# Reading a nanobody interface on a Tenacibaculum PLAT domain protein

An isoleucine stands in a loop of the target, flanked by a lysine and a glutamate, offering a greasy knob between opposite charges. The target is a PLAT domain-containing protein from Tenacibaculum, and the binder is a nanobody. All structures and binding effects here are computed predictions, and none comes from experiment.

Target sequence: MKEYLIWILLFTTATSSAQEKVFLNSGKTFKIEKKYYVNEIILNSDSTFIQRYYEFREKNGIESYKNSVPEIESNGTYSKSGKYYLFDQKSPNDFVNDYFKLTENKLIYLYCREGKWRKGARFKLKSE

Starting nanobody: QVQLVESGGGLVQAGDSLRLSCAASGLTSRTVVMGWFRQAPGREREFVASISRRGSSTYGTDSVKGRFAISRDNAKNTMYLQMNSLKPEDTAVYYCAADGIRLRDDDPIYWGQGTQVTVSS

This is the structural model for those sequences.
């Protein structure tokens, strides 16, 4: 019983890891100061996700962001909720349930404001 | 809910030092940068200095470089601005600000109420 369950979990985990999708949102921001950023969301087939956020003083940081340490790294699970998806991020001091929509090549944040759904940040699926 | 409370302002003489504190509560996993702004009477609010969430990246506007130092203590959720060699032109209300990952189009910058710094010549 235990060995069978362990074997099944390892098999499903390996399958999920082979089918990750990476979505990127990047650009510059001028609100508090001029910076360049990369926001990376990794969706795995096992319904887990990782989000990493990077900031840079110089634009060239965007191209090579993986060589840097992210300012924020978070993880959790995602699930389907009707025709939308929901991030379930676990944090001791942060309760965040964010909705998103998936298309063939985009991840689009959704949020509810005053009874209406609105679109937020748009992430593009990374080729390869 | 994010709340920011500044303290440490006051009346000082040119050449003196002051240390401002910004006590933060309700910061989330999405807060990525904090900073200081200032507003002199009759002028627009201007950027002074910023510090990243990890504290590893700081930036100060040219007029304060070498004189002001920004730091943060994440265990206490508090940001500091050490102001040295103060000049009369540093006189302003100083505001603490916090900003996050922009996932929603209307994600705000959070602001404190401000603390007055007055530098006499």
């Amino acid at each position: 019983m235990k060995e069978y369950l362990i074997w099944i979990l390892l098999f499903t985990t390996a399958t999920s890891s082979a089918q990750e999708k990476v979505f990127l949102n990047s650009g510059k921001t001028f609100k508090i100061e001029k910076k360049y950023y990369v926001n990376e969301i990794i969706l795995n087939s096992d319904s887990t996700f990782i989000q990493r956020y990077y900031e840079f003083r110089e634009k060239n940081g965007i191209e090579s962001y993986k060589n840097s340490v992210p300012e924020i790294e978070s993880n959790g699970t995602y699930s389907k909720s009707g025709k939308y998806y929901l991030f379930d991020q676990k944090s001791p001091n942060d309760f965040v349930n964010d909705y998103f929509k998936l298309t063939e090549n985009k991840l689009i944040y959704l949020y509810c404001r005053e009874g209406k759904w609105r679109k937020g940040a748009r992430f593009k699926l990374k080729s390869e | 809910q994010v709340q920011l409370v500044e303290s440490g302002g006051g009346l000082v003489q040119a050449g003196d030092s002051l240390r401002l504190s910004c006590a933060a509560s309700g910061l989330t996993s999405r807060t990525v940068v904090m900073g200081w702004f200032r507003q002199a009477p009759g002028r627009e609010r201007e950027f002074v200095a910023s510090i990243s969430r990890r504290g590893s990246s700081t930036y100060g506007t040219d007029s304060v470089k070498g004189r002001f130092a920004i730091s943060r203590d994440n265990a206490k959720n508090t940001m500091y601005l050490q102001m040295n060699s103060l000049k009369p032109e540093d006189t302003a209300v100083y505001y603490c600000a916090a900003d996050g990952i922009r996932l929603r189009d209307d994600d705000p910058i959070y602001w404190g109420q401000g603390t007055q710094v007055t530098v006499s010549s």

Numbering runs sequentially along each chain, not by an antibody scheme. The isoleucine is target Ile32, which the binder surrounds with its framework and two of its binding loops, CDR1 and CDR3. Mutations are always in the binder. Each mutant is built from and compared with the reference, the best design so far.

## CDR3 and CDR2 along the target's strands

Q: What does R102T do in CDR3?

A: It is predicted to be neutral, so the reference stays. Binder Arg102 lies against target Lys31, positive beside positive. Threonine removes that pairing but only grazes target residues such as Tyr37 and Asn39, so relief and lost packing may cancel.

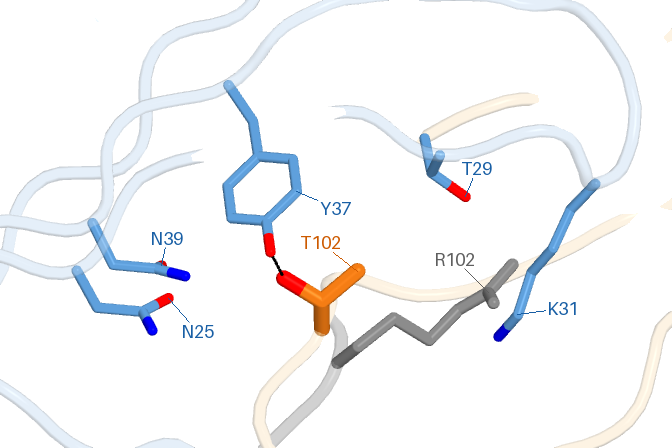
R102T near target Lys31, Tyr37 and Asn39, with the old side chain gray, the new one orange and target residues blue. Each close-up shows one of several predicted models, with close polar atoms joined by dashes; only those that persist from model to model count as bonds in the text.

Q: How do D99Y and D106E fare together in CDR3?

A: The modelled interface deteriorates, and neither is kept. Binder position 99 trades packing on target Ile32 for Lys31. Binder Glu106 preserves the salt bridge to target Arg113 but loses contact with Tyr111. Either shift could be responsible.

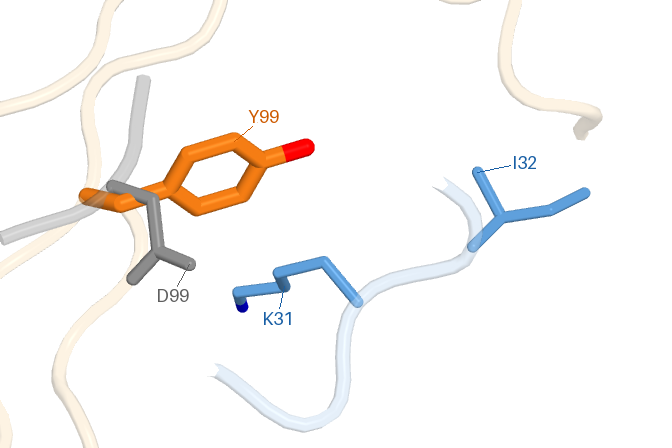
D99Y beside target Lys31 and Ile32.

Q: What happens with R54Y in CDR2?

A: The mutation is predicted to be tolerated, without displacing the reference. Binder Arg54 rests on target Val69 and Glu71, and its backbone hydrogen-bonds to the latter. Tyrosine merely brushes Glu71, and neighbouring binder Arg53 loses contacts too. These losses leave the unchanged outcome unexplained.

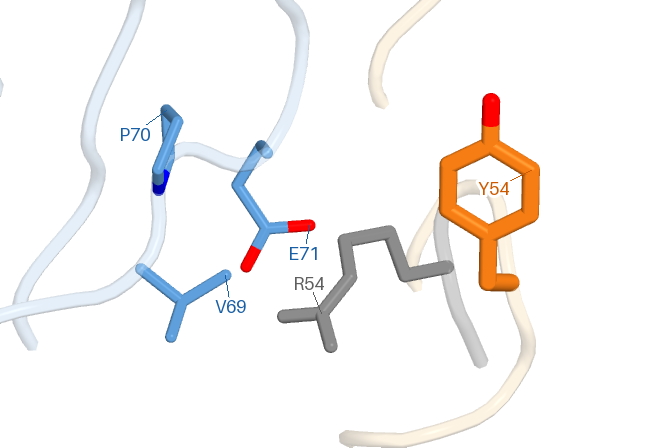
R54Y beside target Val69, Pro70 and Glu71.

Q: What about R102Y with L103V in CDR3?

A: The pair is predicted to be deleterious and is dropped. Binder Tyr102 makes only glancing contact. Val103 retains leucine's backbone hydrogen bond to target Ala121 and its packing on Tyr109, but no longer reaches Phe123. A shorter side chain may underfill this aromatic patch, though the mutations are not separated.

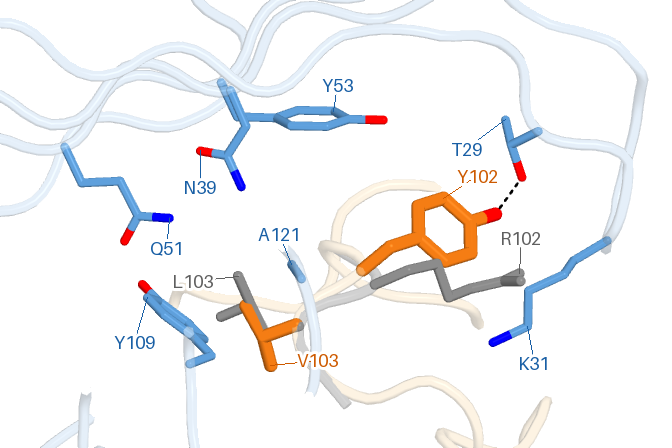
L103V and R102Y near target Lys31, Asn39, Tyr109 and Ala121.

## Around the isoleucine loop and CDR1

Q: What follows from V33T in CDR1 with I109L in CDR3?

A: The modelled interface improves, and this mutant becomes the reference. Threonine has nearly valine's shape, so binder Thr33 still packs on target Ile32 while adding a hydrogen bond to target Glu55. Binder Leu109 keeps contact with target Lys31 and now reaches Ile32 too. Both plausibly contribute.

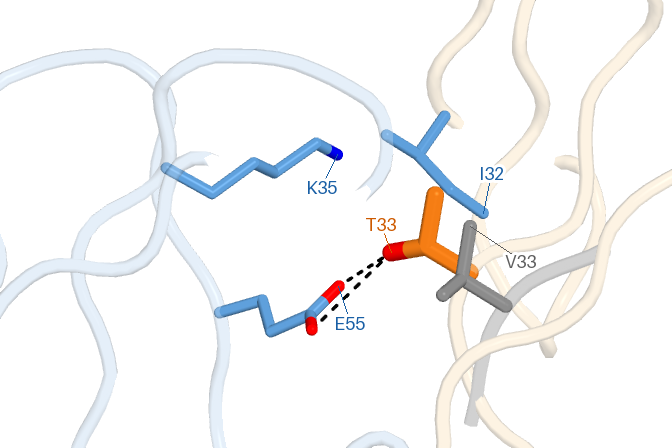
V33T among target Ile32, Lys35 and Glu55.

Q: How does CDR1 respond to T31S with V32Y?

A: The pair is predicted to be severely damaging and is discarded. Binder Val32 nestles against target Tyr53, Glu55 and Ile72, whereas tyrosine leaves that spot and just skims target Asp94. Binder Ser31 gains packing on target Ile72, but binder Arg30 loses its salt bridge to target Asp98. The ring may be too large for valine's place.

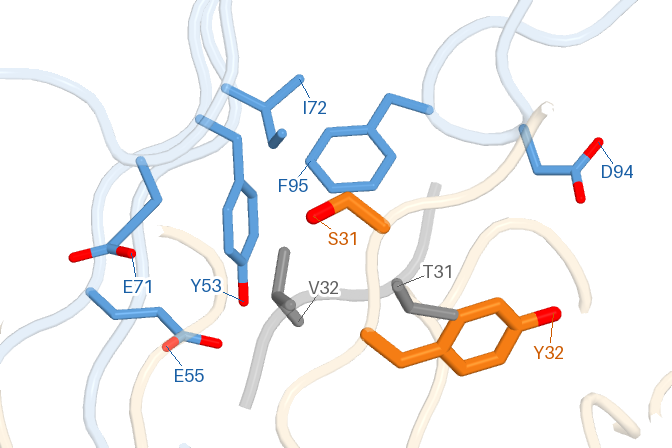
V32Y and T31S near target Tyr53, Glu55, Ile72 and Asp94.

## The polar edges of the site

Q: What does S50A do in CDR2?

A: It is predicted to be strongly deleterious, so serine stays. Binder Ser50 hydrogen-bonds to target Glu33, and with alanine the complex has no reliable modelled arrangement. Only a hydroxyl is removed, which suggests that this bond helps anchor the binder.

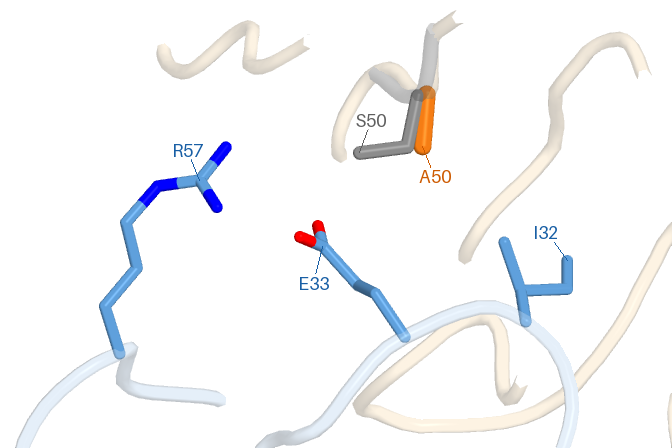
S50A laid onto the earlier design's pose, near target Ile32, Glu33 and Arg57.

Q: What comes of S52Y in CDR2 with D106W in CDR3?

A: The modelled interface deteriorates sharply, and the reference stands. No convincing placement emerges. Binder Ser52 lies lightly against target Lys35 and Glu71, where a ring might crowd, and tryptophan cannot replace binder Asp106's salt bridge to target Arg113.

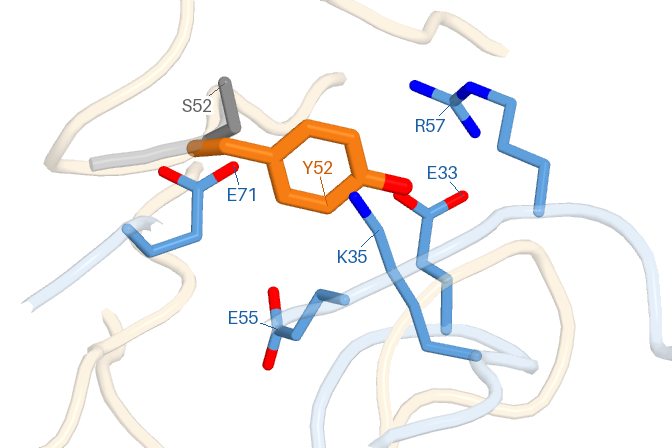
S52Y laid onto the earlier design's pose, near target Lys35, Glu55 and Glu71.

Q: And S52D, paired with D105L in CDR3?

A: This mutant is predicted to be highly damaging and is set aside. Its docking is uncertain, although both original residues touch the target only lightly. Binder Asp52 might repel target Glu71, or Leu105 might forfeit a favourable charge near target Lys119.

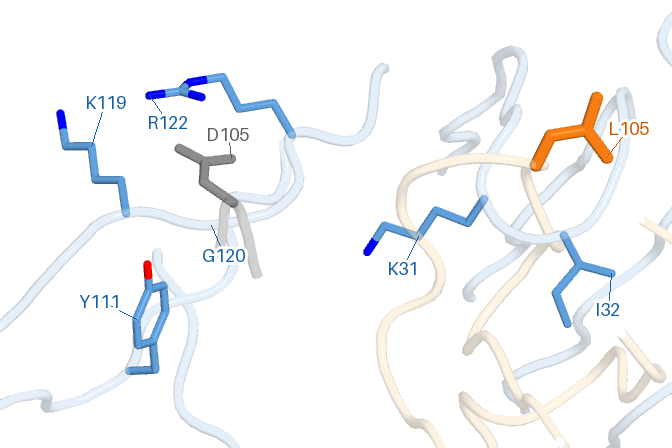
D105L laid onto the earlier design's pose, near target Tyr111, Lys119 and Gly120.

Q: What is the effect of R30E in CDR1 with R54G in CDR2?

A: A strongly deleterious effect is predicted, and both arginines stay. The mutant finds no dependable pose. Reversing binder Arg30's charge could turn its salt bridge with target Asp98 into repulsion. Glycine strips away binder Arg54's packing on target Val69 and Glu71, though the tolerated R54Y shows that arginine is not essential there.

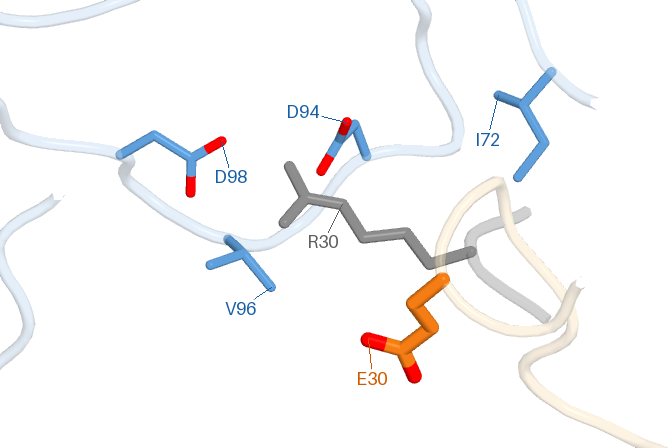
R30E laid onto the earlier design's pose, near target Asp94, Val96 and Asp98.

## CDR3 on the aromatic patch

Q: How does L103W fare?

A: It is predicted to be neutral and is not adopted. Tryptophan keeps leucine's contacts with target Tyr109, Phe123 and Ala121, and extends to target Ile41 and Gln51. The patch appears to have spare room, but filling it brings no clear gain.

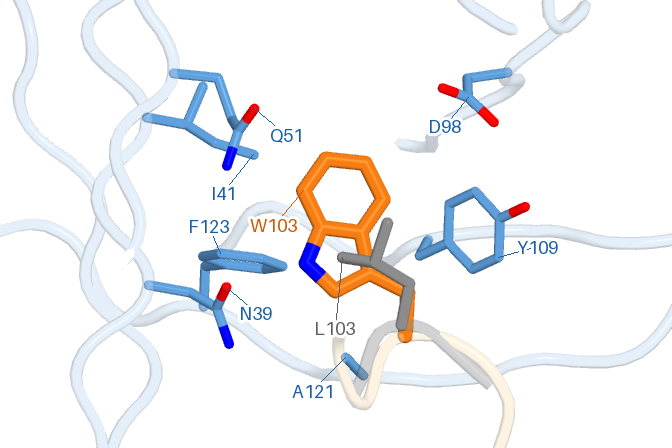
L103W among target Ile41, Gln51, Tyr109 and Phe123.

Q: What does R102P do?

A: Proline is predicted to be beneficial, giving a new reference. Binder Arg102 at this stage packs on target Tyr37, still near Lys31. Proline removes the like charge and packs on both target Tyr37 and Tyr53, while binder Arg104 and Asp107 gain salt bridges to target Asp98 and Arg113, respectively. Since threonine also removed the charge without benefit, proline's fit or rigidity probably matters.

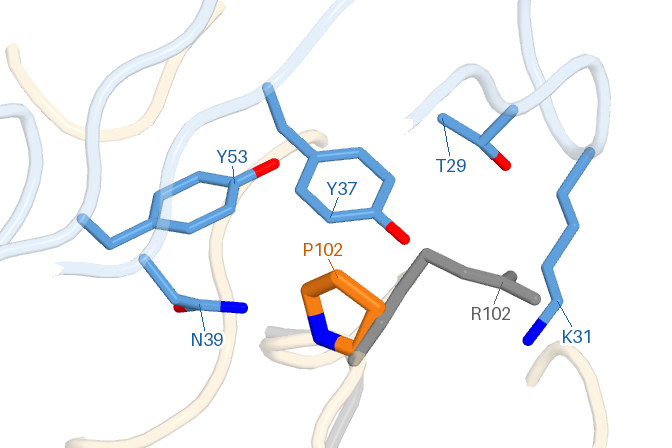
R102P beside target Lys31, Tyr37 and Tyr53.

## The rim near the target's aspartates

Q: What happens when CDR1 receives S29D and G35Y?

A: The modelled interface deteriorates greatly, so neither is retained. The binder cannot be placed with confidence. Binder Ser29 hydrogen-bonds to target Asp94, which aspartate could repel. Binder Gly35 lies just beside target Ile32, where tyrosine may not fit.

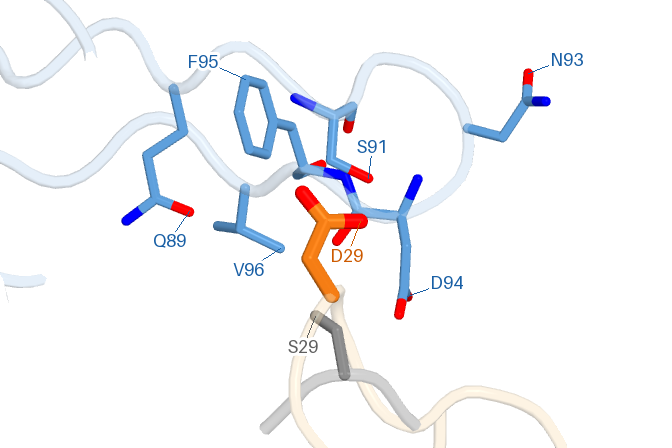
S29D laid onto the earlier design's pose, near target Asn93, Asp94 and Phe95.

Q: What about L27Y in CDR1 with R104N in CDR3?

A: The pair is predicted to be tolerated, leaving the reference unchanged. Either residue at binder position 27 only skirts target Asp94 and Val96. Binder Asn104 still packs on target Tyr111, shedding both a salt bridge to target Asp98 and a like charge near target Arg113. Those changes may offset each other.

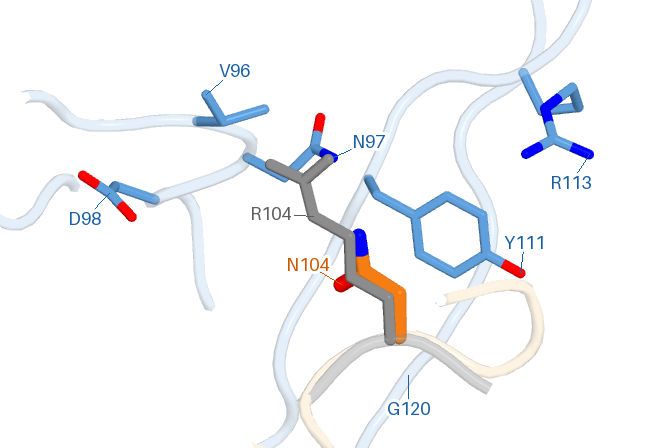
R104N near target Asp98, Tyr111 and Arg113.

## CDR1 and its neighbouring loops

Q: What results from T31I in CDR1 with Y59D in CDR2?

A: The combination is predicted to be advantageous and becomes the reference. Binder Ile31, like threonine, hardly meets target Ile72. Binder Tyr59 packs on target Arg57, whereas aspartate has no stable contact. Long-range attraction to that arginine is conceivable, but the contacts do not explain the gain.

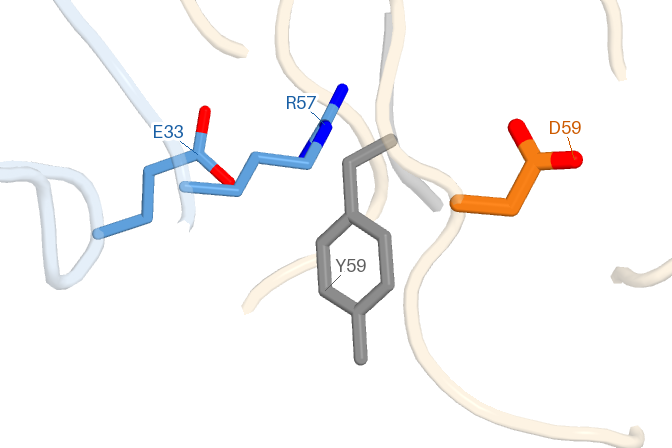
Y59D near target Glu33 and Arg57.

Q: How does V32Y in CDR1 fare with L109F in CDR3?

A: It is predicted to be very damaging, and the reference holds. Binder Tyr32 keeps contact with target Tyr53 and trades Glu71 for Ile72, which binder Ile101 no longer touches. Phe109 keeps leucine's partners, target Lys31 and Ile32. Both mutants carrying V32Y fare badly, casting suspicion on its bulk, though it is never tested alone.

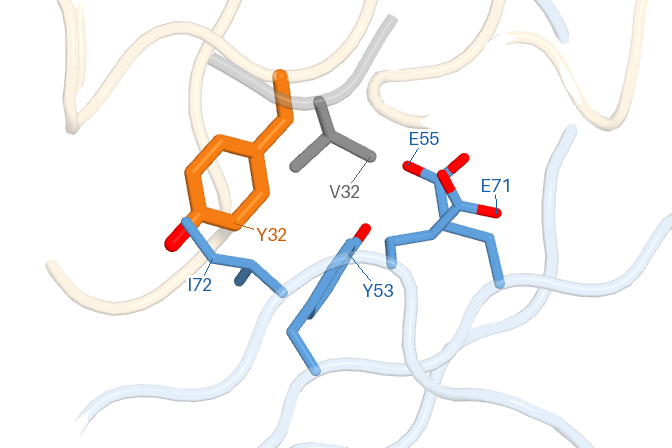
V32Y among target Tyr53, Glu55, Glu71 and Ile72.

## What the target asks of a binder

The best design carries T31I, V33T, Y59D, R102P and I109L. Its modelled interface is confident and greatly improved over the start.

Final nanobody: QVQLVESGGGLVQAGDSLRLSCAASGLTSRIVTMGWFRQAPGREREFVASISRRGSSTDGTDSVKGRFAISRDNAKNTMYLQMNSLKPEDTAVYYCAADGIPLRDDDPLYWGQGTQVTVSS

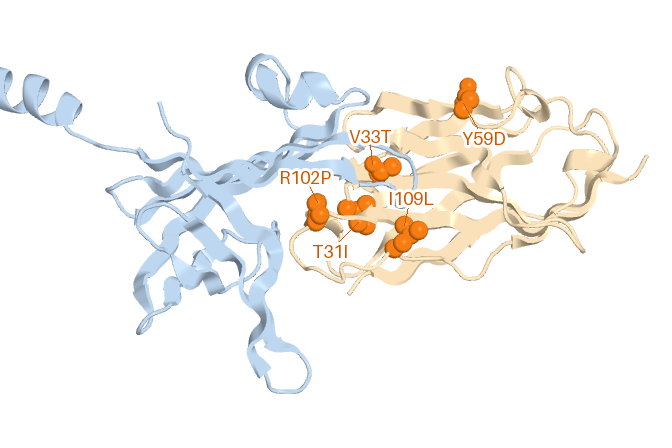
The whole final complex, with the target pale blue, the binder pale orange and side chains that differ from the start as orange spheres.

The predictions favor close packing around target Ile32, supplied by binder Thr33, Phe37, Ala97, Asp99 and Leu109. They favor hydroxyls facing the nearby acids: binder Ser50 for target Glu33, the best-isolated case, and probably Thr33 for target Glu55.

On the aromatic surface, they favor compact binder Val32, Ile101 and Pro102 against target Tyr53, and leucine or tryptophan at binder position 103 to span target Tyr109 and Phe123. Binder Asp99 and Asp106 complement target Lys31 and Arg113.

The predictions argue against removing the Ser50 hydroxyl. More tentatively, because the evidence comes from paired mutations, they disfavor large rings at binder positions 32, 35 and 52, and acids at positions 29, 30 and 52, which lie near the target's own negative charges.